Minibinder design against a histidine kinase

The target is a histidine kinase, possibly a single domain of it: MLVRDAMSSVVLTIGPDHTLRQAARLMSARRVGAAVVLDPDAGGVGILTERDVLDSVGAGQDPDREKVAAHVTCDVVFADSGWTLEEAAAAMLRGGFRHLVVLDAGSASGIVSVRDIIRCWTPLRAAPGTAVPGAAGTEADGTPGTVDVRGTAAASP

Starting binder: MTLEELYEYMDKSKKFKPRNKEIILKSGYSPEHAERAIRKVEEQFERNMKIYAEMEKELKEREQ

Backbone model:
């Protein structure tokens, strides 16, 4: 099973000079947990997540004054749409990321999350013998049951 | 992703860092807040470069 099978093809793009309120409004309207941060002049790519917005609000910062540039994460780690879900999951664990930007020909074609991998890959949430809701994951998305219950690999050469 | 695409994105990341710092400096933050935000940008860049180096190694092995 490949990244293209699990990814969201709807990509919200925002600029690094947007405020966090602008970003939050767009993310909420599109019902996405992450946005691609793109600067057309510099050509750079980053990710802003709902966690980043939440952390800023929780720190007492003003979302009308905070710029995305101050909060963009290093989730500029890219996945290829032809990667296996195992390869994508390994990249997320290695970097401590919950999201990867999927690129095709230099353009953001999607975003894949740990949650997308789990949803697409397996009935893991419904697996009878593995439905133990232990807190063993590195993912903080509120689903601690992402323990690897099976290694499904579509190994590339 | 190819090695050429990876190198392109590494270059973009190098350009994105100074852009983020420029925006932070122009945003009217207190010196302490701006310093923390800039430090975060630098730390994220360094983390990205390490990850890209690992991806480069894997891609070279795969393209062999």
């Amino acid at each position: 099973m490949l990244v293209r099978d699990a990814m969201s093809s709807v990509v919200l793009t925002i600029g690094p000079d947007h405020t966090l309120r602008q970003a939050a409004r767009l993310m909420s309207a599109r019902r996405v947990g992450a946005a691609v941060v793109l600067d057309p002049d510099a050509g750079g790519v980053g990710i802003l997540t709902e966690r980043d917005v939440l952390d800023s609000v929780g720190a007492g910062q003003d979302p009308d004054r905070e710029k995305v540039a101050a909060h963009v994460t290093c989730d500029v780690v890219f996945a290829d749409s032809g990667w296996t879900l195992e390869e994508a999951a390994a990249a997320m664990l290695r970097g401590g990321f919950r999201h990867l930007v999927v690129l095709d020909a230099g353009s953001a074609s999607g975003i894949v999350s740990v949650r997308d991998i789990i949803r697409c890959w397996t009935p893991l949430r419904a697996a009878p013998g593995t439905a133990v809701p232990g807190a063993a994951g590195t993912e903080a998305d509120g689903t601690p049951g992402t323990v690897d219950v099976r290694g499904t690999a579509a190994a590339s050469p | 992703m190819t090695l050429e695409e990876l190198y392109e994105y590494m270059d973009k990341s190098k350009k994105f860092k100074p852009r983020n710092k420029e925006i932070i400096l122009k945003s009217g933050y207190s010196p302490e807040h701006a310093e923390r935000a800039i430090r975060k940008v630098e730390e994220q860049f360094e983390r990205n470069m390490k990850i890209y180096a690992e991806m480069e190694k894997e891609l070279k092995e795969r393209e062999q």

All structures and binding outcomes here are computed predictions, not experimental measurements.

1. Binder F16->V lowers predicted affinity. F16, on the first helix, spreads its ring across target V37, D39, G44, V45, G46 and V72, whereas the valine mutant cannot be placed reliably on the target. Glycines leave backbone exposed for a flat ring to cover, and valine is probably too short to do this. The starting design remains the incumbent.

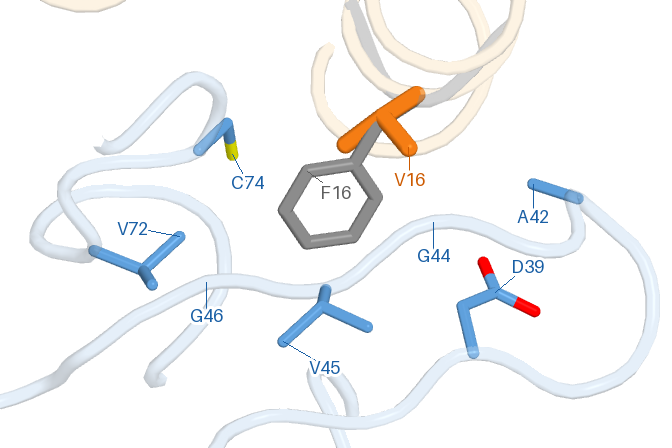
Binder F16->V near target D39, G44, V45, G46 and V72, with the old side chain gray, the new one orange and target residues blue. Here and below, any dashes link polar atoms that lie close in one sampled model; a bond that most other predictions lack is treated as absent in the text.

2. With Y52->N, the binder is less likely to bind, by the model. Y52, on the second helix, lies against target F78 and hydrogen-bonds to the backbone of target V76. The mutant has no dependable binding pose. Asparagine can form hydrogen bonds, but it presumably lacks the reach and nonpolar surface this spot calls for. Y52 stays.

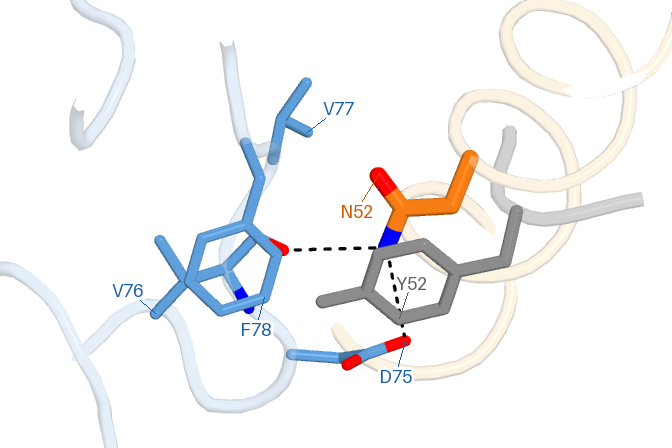
Binder Y52->N beside target V76 and F78.

3. The mutant M1->L + Q44->M is predicted to bind more weakly. The binder's terminal M1 touches target F78 and makes a backbone hydrogen bond to D80. Binder Q44 rests against target T73 and C74 and hydrogen-bonds to the C74 backbone, a bond methionine's side chain cannot reproduce. That loss may matter, but the mutant's placement is uncertain and neither replacement is tested alone. Both are dropped.

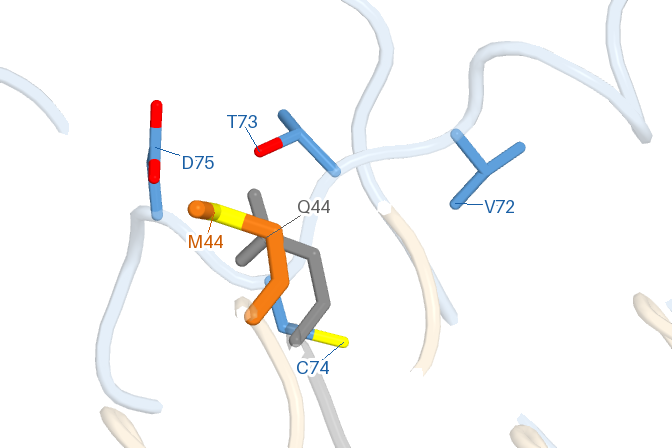
Binder Q44->M near target T73 and C74.

4. Predicted affinity falls with H33->Q + N48->M. In the incumbent's second helix, H33 hydrogen-bonds to target E66 and N48 sits against target V76. Methionine might seem a good partner for valine, yet no convincing complex emerges. The contacts do not reveal which replacement is responsible, and the incumbent stands.

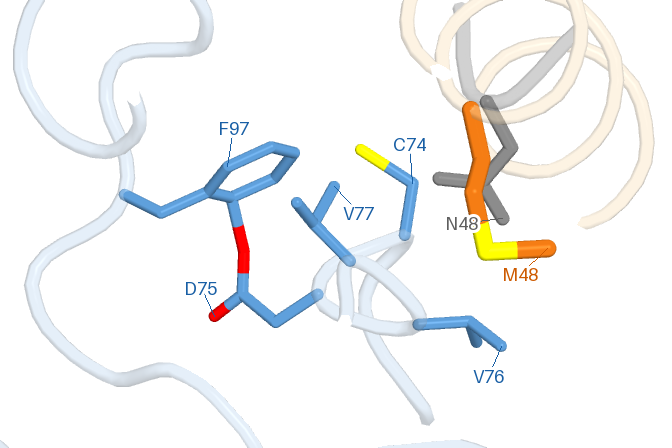
Binder N48->M near target C74, D75 and V76, with the mutant laid onto the earlier design's pose.

5. P18->A raises predicted affinity. Neither residue makes lasting contact with the target. Elsewhere, binder E54 and E58 lose their contacts with target R94, and binder M55 leaves target W83, so the interface offers no explanation for the gain. Position 18 lies within the first helix, where proline interrupts backbone hydrogen bonding, and alanine plausibly steadies the helix that presents F16. This mutant becomes the incumbent.

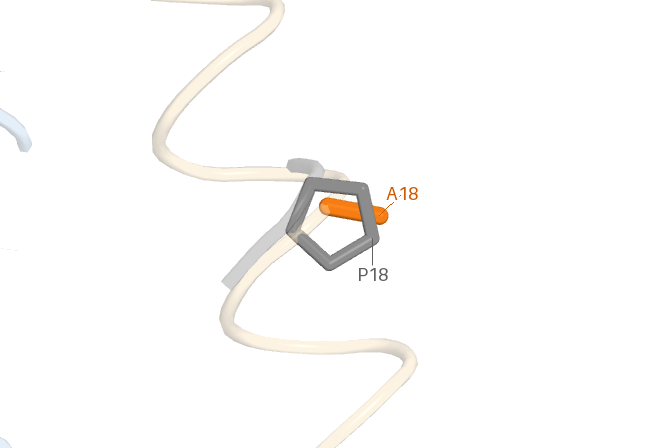
Binder P18->A, with no target residue near enough to draw.

6. D11->K makes the binder more likely to bind, by the model. This first-helix position has no persistent target contact before or after, and binder Y9 loses its hydrogen bond to the backbone of target G106. Again the contacts do not account for the result. A more positive binder may suit the target's acidic residues, though no direct pairing supports this. K11 is carried forward.

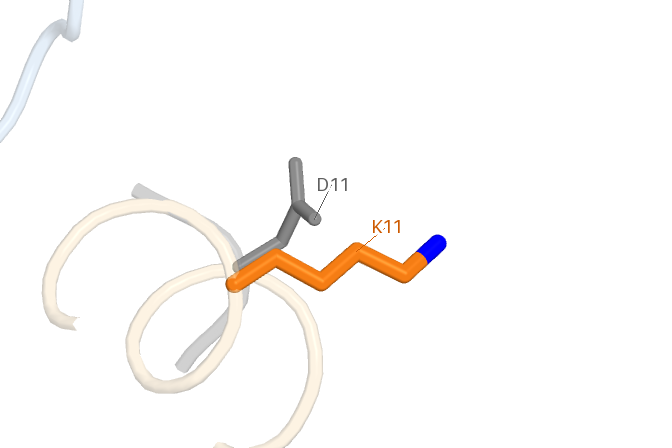
Binder D11->K, with no target residue within drawing range.

7. The mutant K12->M + A37->I + R47->W + Y52->L is predicted to bind much more weakly. In the incumbent, K12 touches target G43, A37 touches target A70, R47 forms a salt bridge with target D75, and Y52 hydrogen-bonds to the target V76 backbone. The mutant finds no reliable pose. Its hydrophobic side chains can supply neither the salt bridge nor that hydrogen bond, and isoleucine may crowd A70, but the blame cannot be apportioned. None is kept.

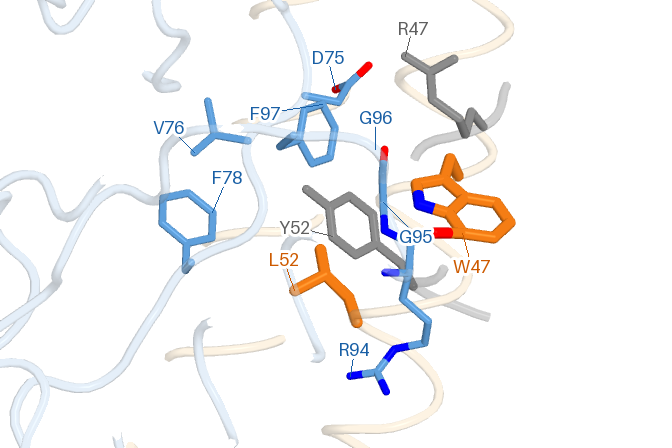
Binder R47->W + Y52->L near target D75, V76, F78 and F97.

8. Predicted affinity drops sharply with F16->L + Y29->H. Binder F16 covers target V37, D39, G44 to G46 and C74. Y29, in the loop between the binder's helices, leans on target E66 and hydrogen-bonds to the backbone of R65 and K67. The mutant's position on the target is unresolved. Leucine lacks a flat ring and histidine lacks tyrosine's long reach to a hydroxyl, so either could contribute. The incumbent is unchanged.

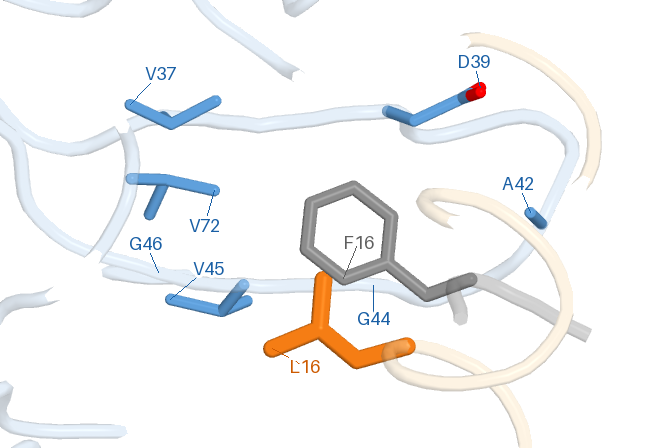
Binder F16->L near target V37, D39, G44, V45 and G46.

9. K12->R + N20->R yields a binder predicted to bind more tightly. Binder R12 touches target G43, as lysine did. Where binder N20 simply lay against target A69, R20 contacts both A69 and V72 and hydrogen-bonds to the A69 backbone. Binder Q44 gains a bond to the target V72 backbone, F16 shifts from target V37 and G46 toward P16, and I24 leaves target A69. Arginine's long stem and hydrogen-bond donors appear to suit the site at position 20, although the gain belongs to the pair. Both enter the incumbent.

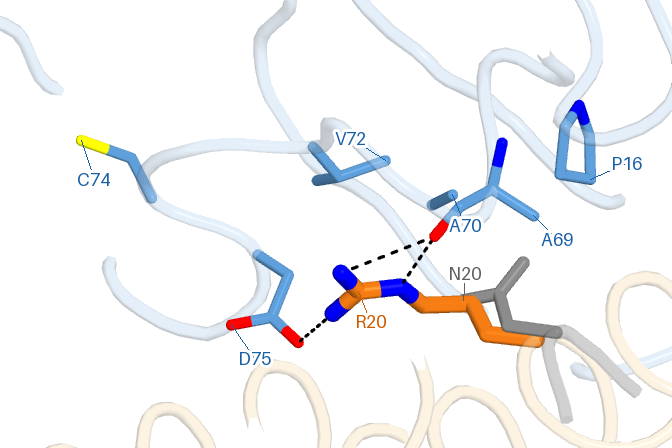
Binder N20->R near target P16, A69, A70 and V72.

10. E42->D leaves predicted affinity essentially unchanged. This second-helix position has no consistent target contact with either side chain, and the only addition is binder H33 settling against target E66. Shortening a side chain outside the interface while preserving its charge seems to matter little. The incumbent keeps E42.

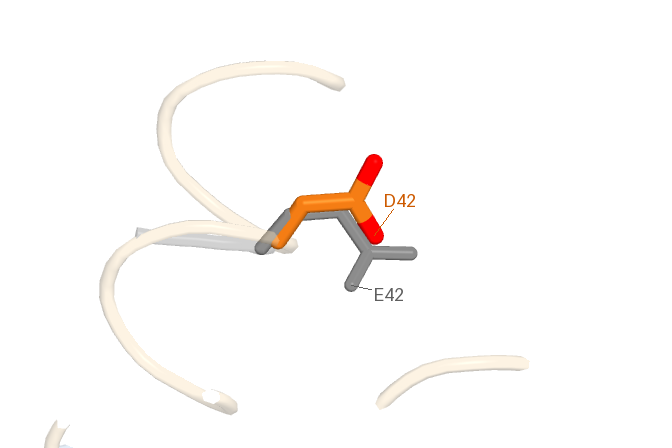
Binder E42->D, with no target residue close enough to show.

11. Predicted affinity rises with S13->F + K17->M + Y52->F + M55->K. Binder positions 13 and 17 previously had no stable target contact; now F13 grazes target C74 and M17 rests against it. F52 retains tyrosine's contact with target V76 and adds F78. Position 55 trades a glancing contact with target R94 for one with F78. On the first helix, binder E5, L6 and Y9 gain contacts with target A105, F78 and V76, respectively. Fuller nonpolar coverage from C74 to F78 is a plausible cause, with no single replacement isolated. All four are carried forward.

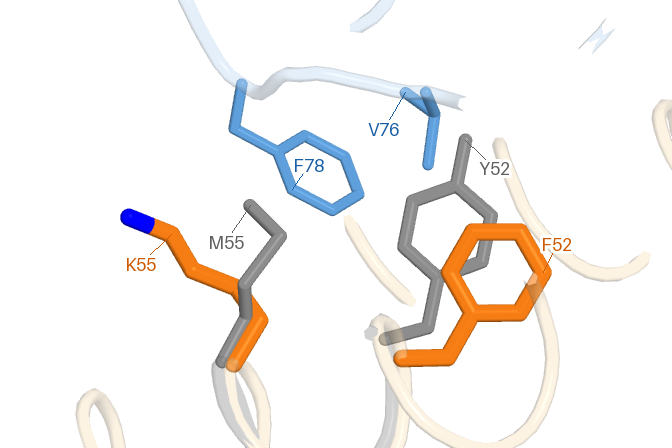
Binder Y52->F + M55->K beside target V76 and F78, with the old binder laid onto the new pose.

12. The R20->M mutant is less likely to bind, by the model. Binder M20 still lies against target A69 and V72 and also reaches P16, but arginine's hydrogen bonds to the A69 and V72 backbone are gone. Other contacts reshuffle, with binder F16 moving from target P16 toward G46 and I51 leaving target V76. The result suggests that nonpolar bulk cannot substitute for arginine's polar tip. R20 stays.

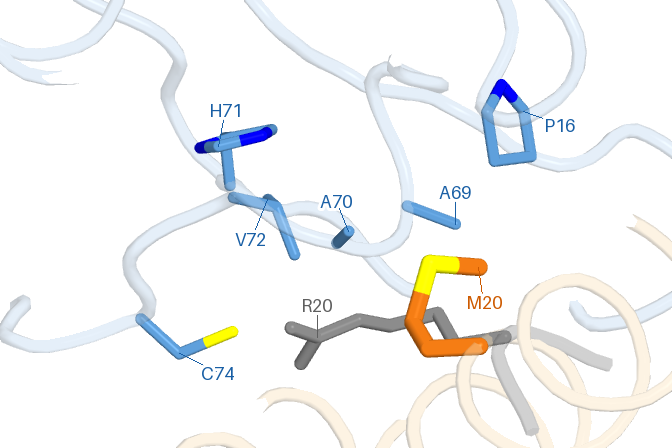
Binder R20->M near target P16, A69 and V72.

13. With E5->M + S27->V, the binder is predicted to bind more weakly. Binder M5 touches target A105 just as glutamate did, and V27 makes fuller contact with target K67 than serine's faint one. Farther away, binder I51 and F52 both lose target V76. Those losses may outweigh the local gain, though their link to either replacement is unclear. Neither is kept.

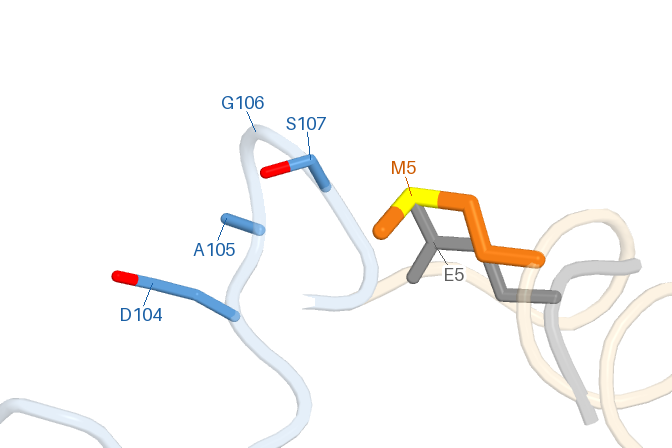
Binder E5->M near target A105 and G106.

14. F52->K lowers predicted affinity. Binder F52 lies against target V76 and F78, while lysine holds no lasting contact. Binder Y9 and I51 also lose target V76, and N48 exchanges its hydrogen bond to the V76 backbone for one to D75. A new bond from binder Q44 to the target C74 backbone does not make up the difference. As with asparagine earlier, a polar side chain seems poorly matched to this hydrophobic patch. The incumbent retains F52.

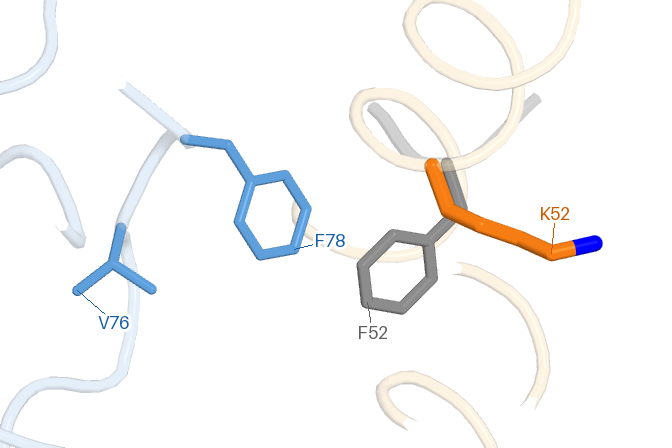
Binder F52->K beside target V76 and F78.

15. R20->E leaves the binder far less likely to bind, by the model. Arginine's contacts and backbone hydrogen bonds at target A69 and V72 give way to an uncertain pose. Glutamate cannot donate those bonds, and its negative charge would be unfavorable near backbone carbonyl oxygens. That may be why it fares worse than neutral methionine. R20 is retained.

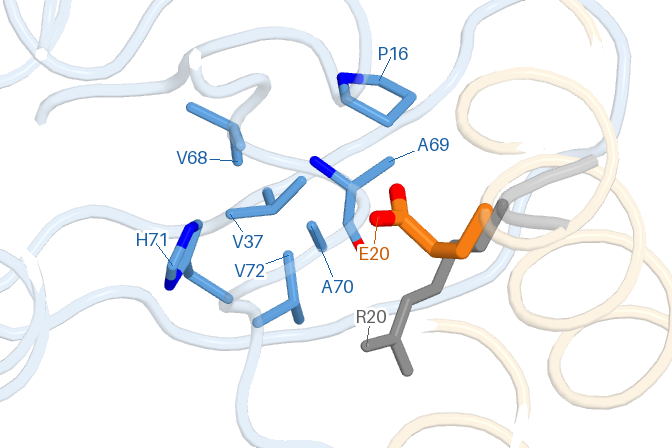
Binder R20->E near target A69, A70 and V72, with the mutant laid onto the earlier design's pose.

16. Predicted affinity falls steeply with R12->A + F16->V. Binder A12 keeps the contact with target G43 and adds A42. V16, however, retains only target D39, giving up the ring's contacts with P16, V37, G44 and C74, and binder R19 loses its salt bridge to D39. Since F16->V was also unfavorable alone, the missing ring is the likelier cause, though alanine may contribute. Both replacements are discarded.

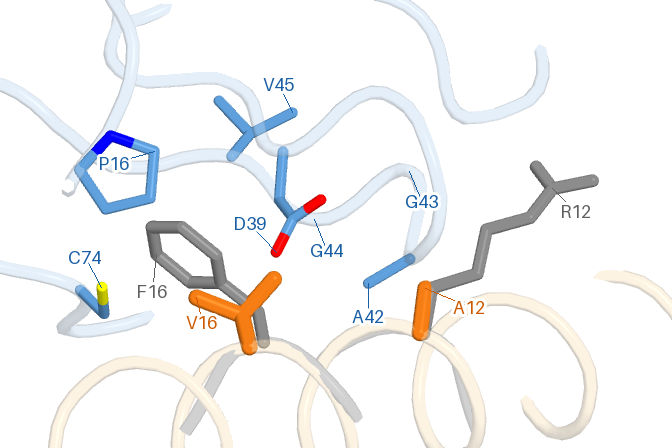
Binder R12->A + F16->V near target P16, D39, A42, G43, G44 and C74.

17. The mutant R12->K + S27->E is predicted to bind far more weakly. In the incumbent, R12 touches target G43 and S27 only brushes target K67; the mutant has no trustworthy pose. Earlier designs tolerated lysine at 12, which casts some suspicion on glutamate at 27. It might pair with target K67, but it could also be repelled by the neighboring E66. The two replacements cannot be separated, and the incumbent stands.

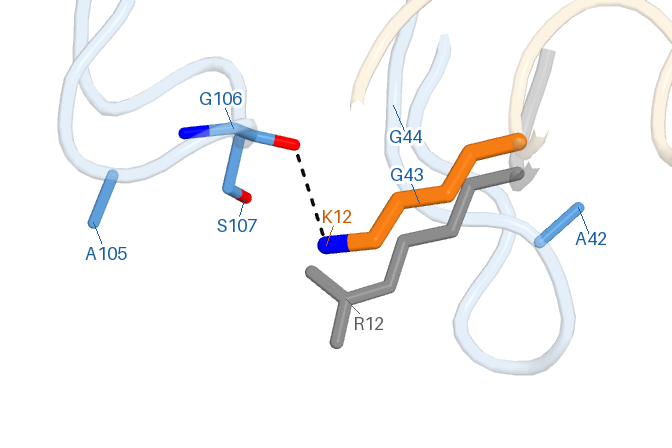
Binder R12->K near target A42, G43 and G44.

The best design is mutant 11, which carries D11->K + K12->R + S13->F + K17->M + P18->A + N20->R + Y52->F + M55->K. It has a confidently modelled interface and is predicted to bind far more tightly than the starting design.

Final binder: MTLEELYEYMKRFKKFMARRKEIILKSGYSPEHAERAIRKVEEQFERNMKIFAEKEKELKEREQ

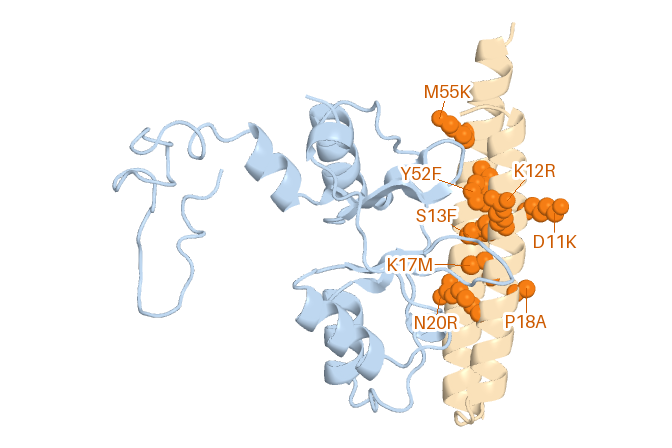
The whole final complex, with the target pale blue, the binder pale orange and side chains that differ from the start shown as orange spheres.

Against this target, the predictions favor a binder that covers nonpolar patches while hydrogen-bonding to exposed loop backbone. The best-supported choices are phenylalanine at binder position 16, over target P16, V37, D39, G44 and C74; arginine at 20, bonding to the backbone of target A69 and V72; and an aromatic ring at 52, against target V76 and F78. Binder L6, Y9, I51 and the stem of K55 surround that last patch, M17 covers target C74, and I23 and I24 lie over target A69.

The favored design also keeps binder Y29, Q44 and N48 for hydrogen bonds to target backbone, H33 for target E66, and R19 and R47 for salt bridges to target D39 and D75. None of these is tested in isolation, so their individual importance is less certain. Away from the interface, the predictions prefer alanine to proline at binder position 18 and lysine to aspartate at 11.

The predictions argue against a smaller aliphatic side chain at binder position 16, methionine or especially glutamate at 20, and asparagine or lysine at 52. They also counsel caution in trading polar interface residues for hydrophobic ones: apart from the additions around target C74 and F78, mutants that add nonpolar side chains at the interface are predicted to bind more weakly.